# A nanobody against a Moraxella caprae integrase domain

Let's begin on the surface our binder covers: a patch of helices and loops on a phage integrase central domain-containing protein from Moraxella caprae, where hydrophobic side chains lie among charged ones.

Here is the target: MDPLENRDAQKQNELIKRANTLNHFIDEWQTIQHAKNLAPDTYRKQNDNTARIRKSLGHLQITDISPATIIEFVNDIQKTRIYKGIEVKGVLKSILQIAVSRRIINHNPASDLTGTYT

And here is the starting nanobody: QVQLQESGGGLVQAGGSLRLSCTASGRIYSIFLFGWFRQAPGKEREFVATVFWYPPETDYADSVKGRFTISRDNAKNTVYLQMNSLKPEDTAVYYCAALEYLRYGAKKPSSYWGQGTQVTVSS

Numbering runs sequentially along each chain, with no antibody scheme. The binder's Phe32, in CDR1, covers target Leu15, Ile16 and Ala19. CDR2 meets target Arg18, Asp27 and Glu28, while CDR3 follows the target loop from Arg103 to Asn106.

Every structure and outcome here comes from computation rather than measurement. Swaps are always in the binder, and each variant builds on the current lead, initially our starting nanobody.

## 1. Glu57 and Tyr101

We look first at leucine in place of Glu57 and phenylalanine in place of Tyr101. The predicted call: reduced binding.

In the lead, Glu57 forms a salt bridge with target Arg18, and Tyr101 hydrogen-bonds to target His24. Removing both polar groups may explain the loss, but the variant has no reliable pose to inspect.

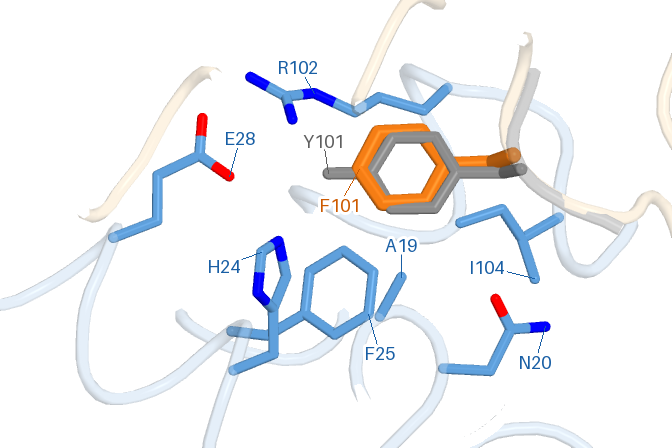
Phenylalanine (new, orange) in place of Tyr101 (old, gray), with target Ala19, His24 and Phe25 in blue. Only one of the repeated predictions is pictured each time, with dashes for its possible hydrogen bonds; the text follows the consensus of the predictions, so the two can differ.

## 2. Tyr54, Arg103 and Ser111

Binding with arginine in place of Tyr54, aspartate in place of Arg103 and valine in place of Ser111 is predicted to be impaired.

The binder's Arg103 sits near the target's own Arg103, so reversing its charge sounds attractive. But Tyr54's ring, resting against target Glu28, goes too, and the uncertain structure cannot separate these effects.

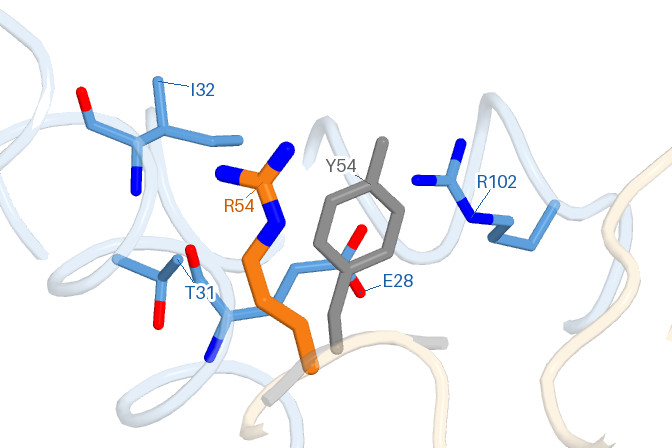
Arginine in place of Tyr54, overlaid on the lead's pose near target Glu28 and Arg102.

## 3. Leu102, Tyr104 and Pro109

With glycine in place of Leu102, asparagine in place of Tyr104 and lysine in place of Pro109, the binder is expected to grip worse.

Tyr104 lies against target Ile105 and Asn106, and Pro109 against target Ile16. Lost packing and a floppier CDR3 are plausible causes, though the new contacts are unresolved.

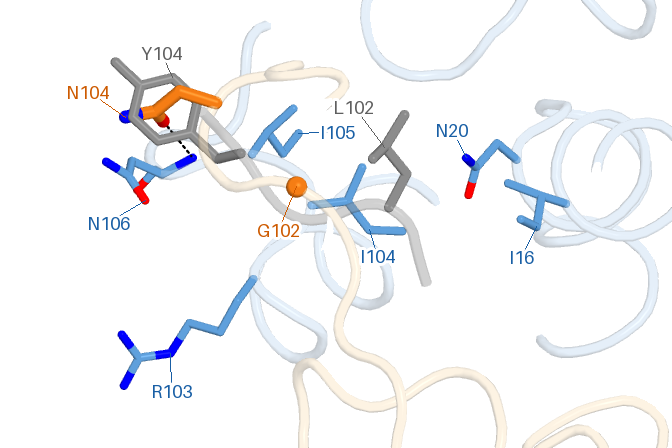
Asparagine in place of Tyr104 and glycine in place of Leu102, near target Ile104, Ile105 and Asn106.

## 4. Arg27, Tyr104 and Pro109

Next come phenylalanine in place of Arg27, aspartate in place of Tyr104 and tyrosine in place of Pro109. The prediction is weaker binding.

Removing CDR1's Arg27 should ease repulsion from target Arg103, but disturbing the same two CDR3 contacts may cost more. No dependable pose emerges to confirm that.

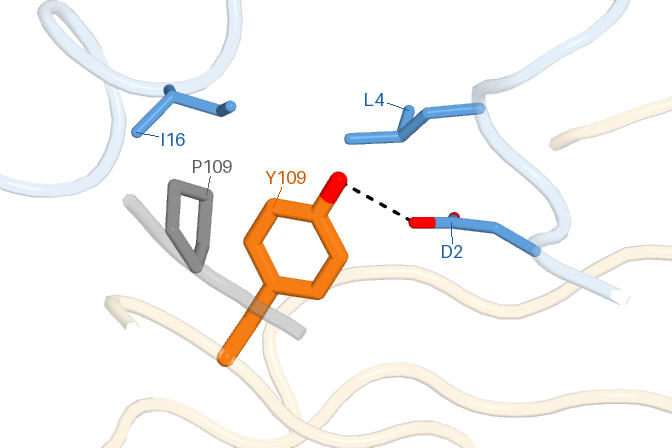
Tyrosine in place of Pro109, with target Asp2, Leu4 and Ile16.

## 5. Tyr54, Leu102 and Ser111

With serine in place of Tyr54 and alanines in place of Leu102 and Ser111, modelled binding is impaired.

All three side chains shrink. Leu102 and Ser111 only graze the target, so we might suspect Tyr54's lost packing against target Glu28, although the variant's placement is uncertain.

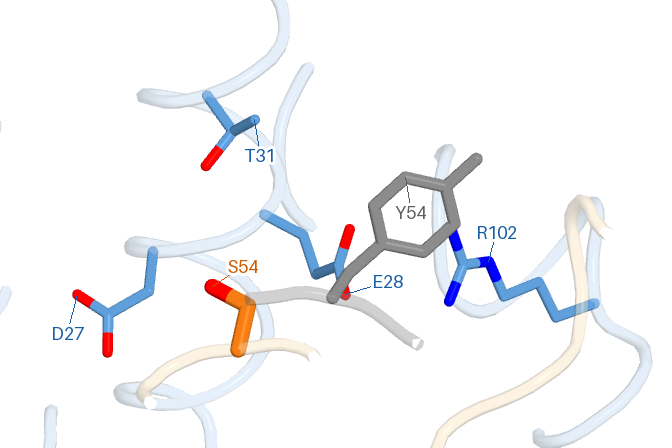
Serine in place of Tyr54, beside target Asp27, Glu28 and Thr31.

## 6. Tyr101 and Arg103

With phenylalanine in place of Tyr101 and serine in place of Arg103, the predicted grip is worse.

Serine removes a repelling charge, but phenylalanine lacks the hydroxyl that reaches target His24. Without a trustworthy structure, that missing bond remains only a suspect.

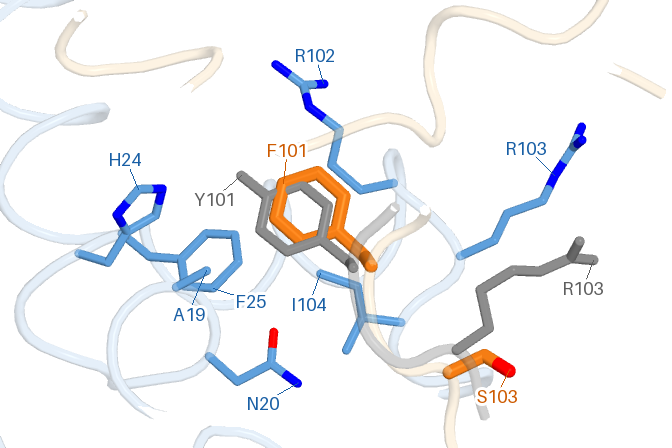
Phenylalanine in place of Tyr101 and serine in place of Arg103, near target His24 and Arg103.

## 7. Glu57, Leu102 and Tyr104

Now consider leucine in place of Glu57, tyrosine in place of Leu102 and isoleucine in place of Tyr104. The computed call: reduced binding.

Leucine cannot pair with target Arg18, and branched isoleucine may fit target Ile105 less well than a flat ring. Where the new side chains settle is unclear.

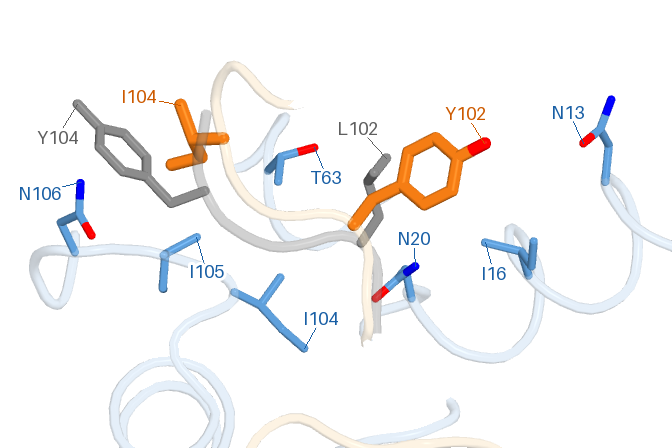
Isoleucine in place of Tyr104 and tyrosine in place of Leu102, near target Ile16, Asn20 and Ile105.

## 8. Tyr101 and Tyr104

Binding with phenylalanine in place of Tyr101 and glycine in place of Tyr104 is predicted to suffer.

Tyr104's backbone hydrogen-bonds to the backbone of target Arg103 and Ile104. Glycine could keep those bonds, but offers no ring for packing, and Tyr101's hydroxyl is gone again. Either might matter; the pose is unreliable.

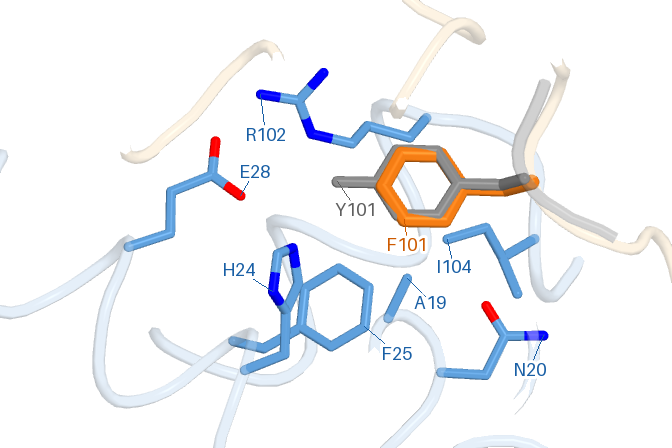
Phenylalanine in place of Tyr101, among target His24, Phe25 and Ile104.

## 9. Ser30, Leu99 and Tyr101

With phenylalanine in place of Ser30, serine in place of Leu99 and isoleucine in place of Tyr101, the modelled grip weakens.

This adds bulk to CDR1 beside target Arg102, trims a side chain touching target Ile16, and removes the partner of target His24. With no convincing pose, all three remain possible causes.

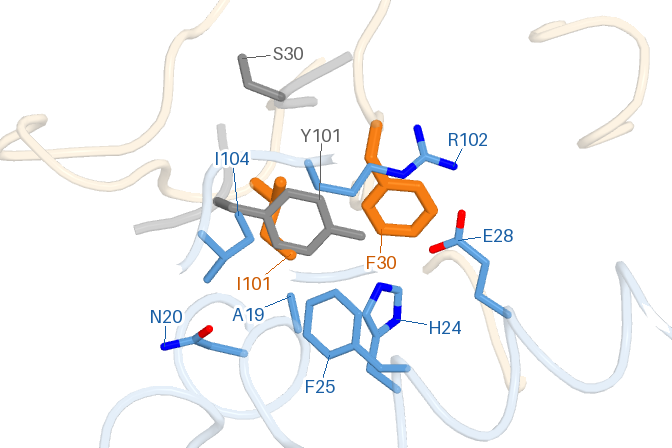
Isoleucine in place of Tyr101 and phenylalanine in place of Ser30, near target His24 and Arg102.

## 10. Tyr54, Asp59 and Tyr101

We turn to lysine in place of Tyr54, serine in place of Asp59 and glutamine in place of Tyr101. Predicted binding is about the same, so the starting design remains the current lead.

Glutamine gives up the ring's packing, yet keeps the hydrogen bond to target His24 and adds one to target Ala19's backbone. Lys54 trades target Glu28 for packing against Asp27 and a hydrogen bond to Thr31. Ser59 loses the salt bridge to target Lys11, while the binder gains contacts near the target's N-terminus. Gains and losses appear to balance.

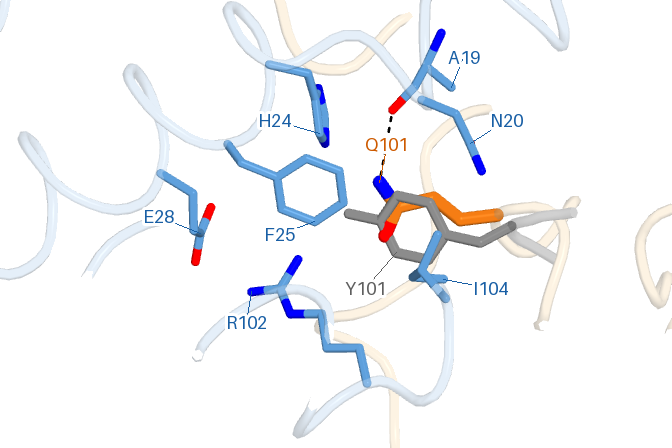
Glutamine in place of Tyr101, with target Ala19, His24 and Phe25.

## 11. Leu99, Arg103 and Ser111

Binding with glutamine in place of Leu99, proline in place of Arg103 and leucine in place of Ser111 is predicted to improve. This variant becomes the current lead.

Gln99 still touches target Ile16, and its amide adds a hydrogen bond to target Gln12. Pro103 only brushes target Arg103, with the repulsion gone. Leu111 finds a hydrophobic partner in target Leu4, whereas serine scarcely reached the target. Each CDR3 swap could help, but none is tested alone.

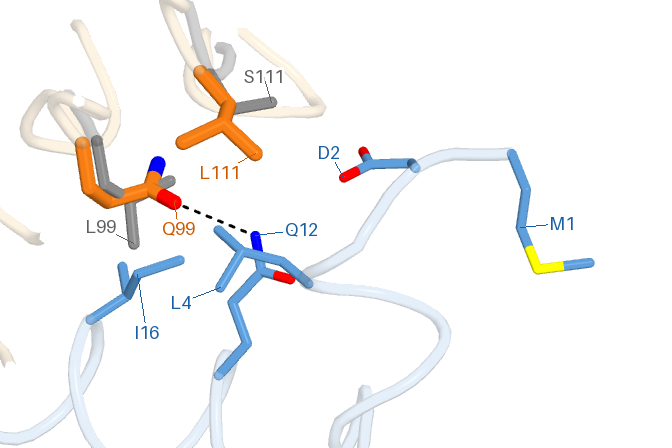
Glutamine in place of Leu99 and leucine in place of Ser111, with target Leu4, Gln12 and Ile16.

## 12. Tyr29 and Leu102

With arginine in place of Tyr29 and lysine in place of Leu102, the binder is expected to grip far worse than the current lead.

Tyr29 makes a backbone hydrogen bond with target Arg102, next to target Arg103. Extra positive charge probably suits this region poorly, though the new geometry is undetermined.

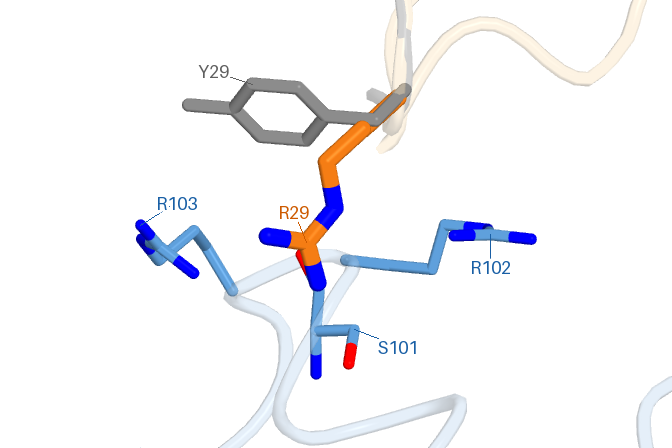
Arginine in place of Tyr29, overlaid on the lead's pose beside target Ser101, Arg102 and Arg103.

## 13. Leu33 and Pro55

Now we look at isoleucines in place of Leu33 and Pro55. The predicted call: greatly enhanced binding, and both swaps carry forward.

In CDR1, position 33 skims target Leu15 before and after. In CDR2, proline rests against target Asp27, while isoleucine reaches target Glu28 as well. Elsewhere, the binder's Tyr29 settles against target Arg102 and Arg103, and its Glu44 against target Glu5, although its Tyr54 leaves target Thr31. Broader packing may explain the gain, but we cannot credit either swap alone.

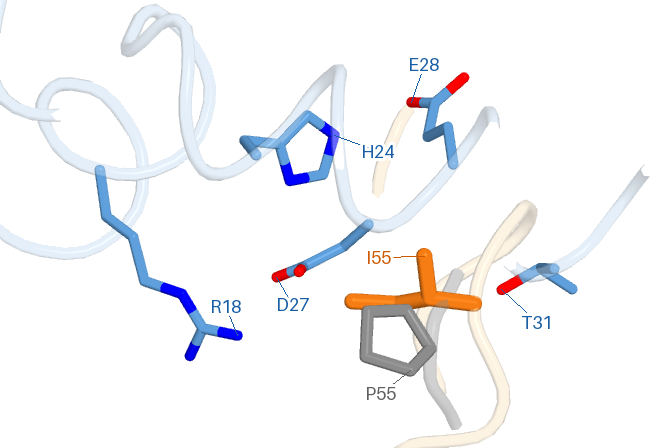
Isoleucine in place of Pro55, with target Asp27, Glu28 and Thr31.

## 14. Ser30, Leu102 and Tyr104

With histidine in place of Ser30, lysine in place of Leu102 and serine in place of Tyr104, computed binding is severely impaired.

Ser30 and Leu102 make only glancing contacts, whereas Tyr104 covers target Ile105 and Asn106. Serine probably cannot replace that ring, though no credible pose lets us check.

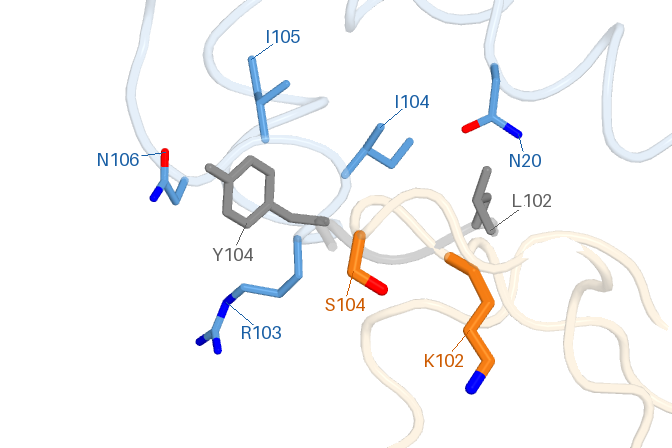
Serine in place of Tyr104 and lysine in place of Leu102, overlaid on the lead's pose near target Asn20 and Ile105.

## 15. Tyr54 and Leu102

With arginine in place of Tyr54 and phenylalanine in place of Leu102, the predicted grip is much worse.

In the current lead, Tyr54 touches target Glu28 and Arg102. Arginine might be repelled by the latter, but lysine is tolerated in variant 10, so charge alone is a doubtful explanation. The unresolved contacts leave this open.

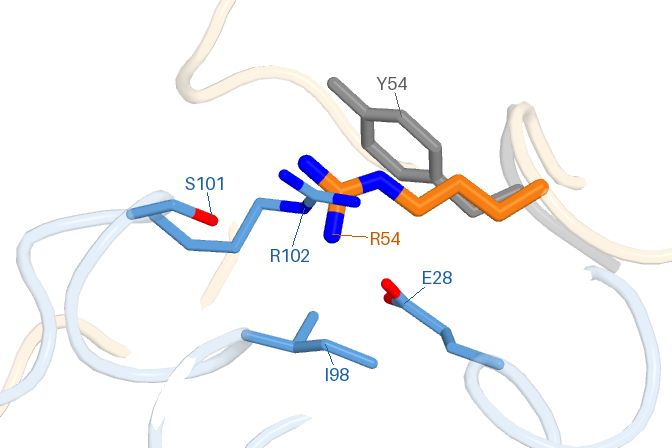
Arginine in place of Tyr54, overlaid on the lead's pose near target Glu28 and Arg102.

## 16. Phe52 and Tyr54

Consider tyrosine in place of Phe52 and serine in place of Tyr54. The prediction is sharply reduced binding.

Phe52 nestles against target Leu15, Arg18 and His24, where an added hydroxyl may fit badly, and serine removes the neighboring ring. Both explanations are tentative, since the variant cannot be placed reliably.

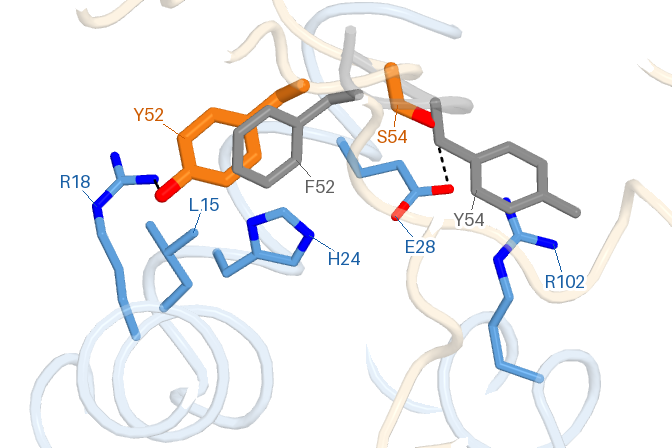
Tyrosine in place of Phe52 and serine in place of Tyr54, with target Leu15, Arg18 and Glu28.

## What this target wants

Variant 13 is our best design, predicted to bind far better than the start. It carries Ile33, Ile55, Gln99, Pro103 and Leu111.

Here is its sequence: QVQLQESGGGLVQAGGSLRLSCTASGRIYSIFIFGWFRQAPGKEREFVATVFWYIPETDYADSVKGRFTISRDNAKNTVYLQMNSLKPEDTAVYYCAAQEYLPYGAKKPSLYWGQGTQVTVSS

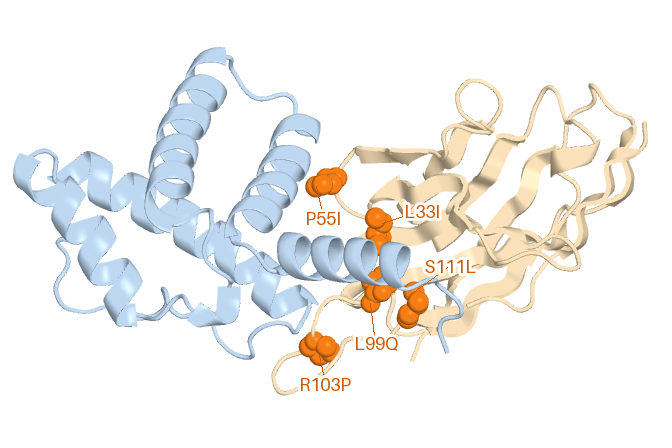
The final complex, with the target pale blue, the binder pale orange and the changed side chains as orange spheres.

The predictions favor an aromatic core: binder Phe32 and Phe52 around target Leu15, Tyr54 against target Glu28, Tyr29 against target Arg102 and Arg103, and Tyr104 along target Ile105 and Asn106. At binder position 101, they favor a hydrogen-bonding partner for target His24: tyrosine, or perhaps glutamine.

Around that core, the favored design keeps Glu57 paired with target Arg18, offers an amide at 99 to target Gln12, and has aliphatic side chains at 55 and 111, with uncharged proline at 103.

The predictions discourage adding positive charge near the target's paired arginines, losing the hydrogen bond at 101, and replacing Tyr104 or Leu102, despite the latter's slight contact. Because every variant combines swaps, each of these preferences remains an inference.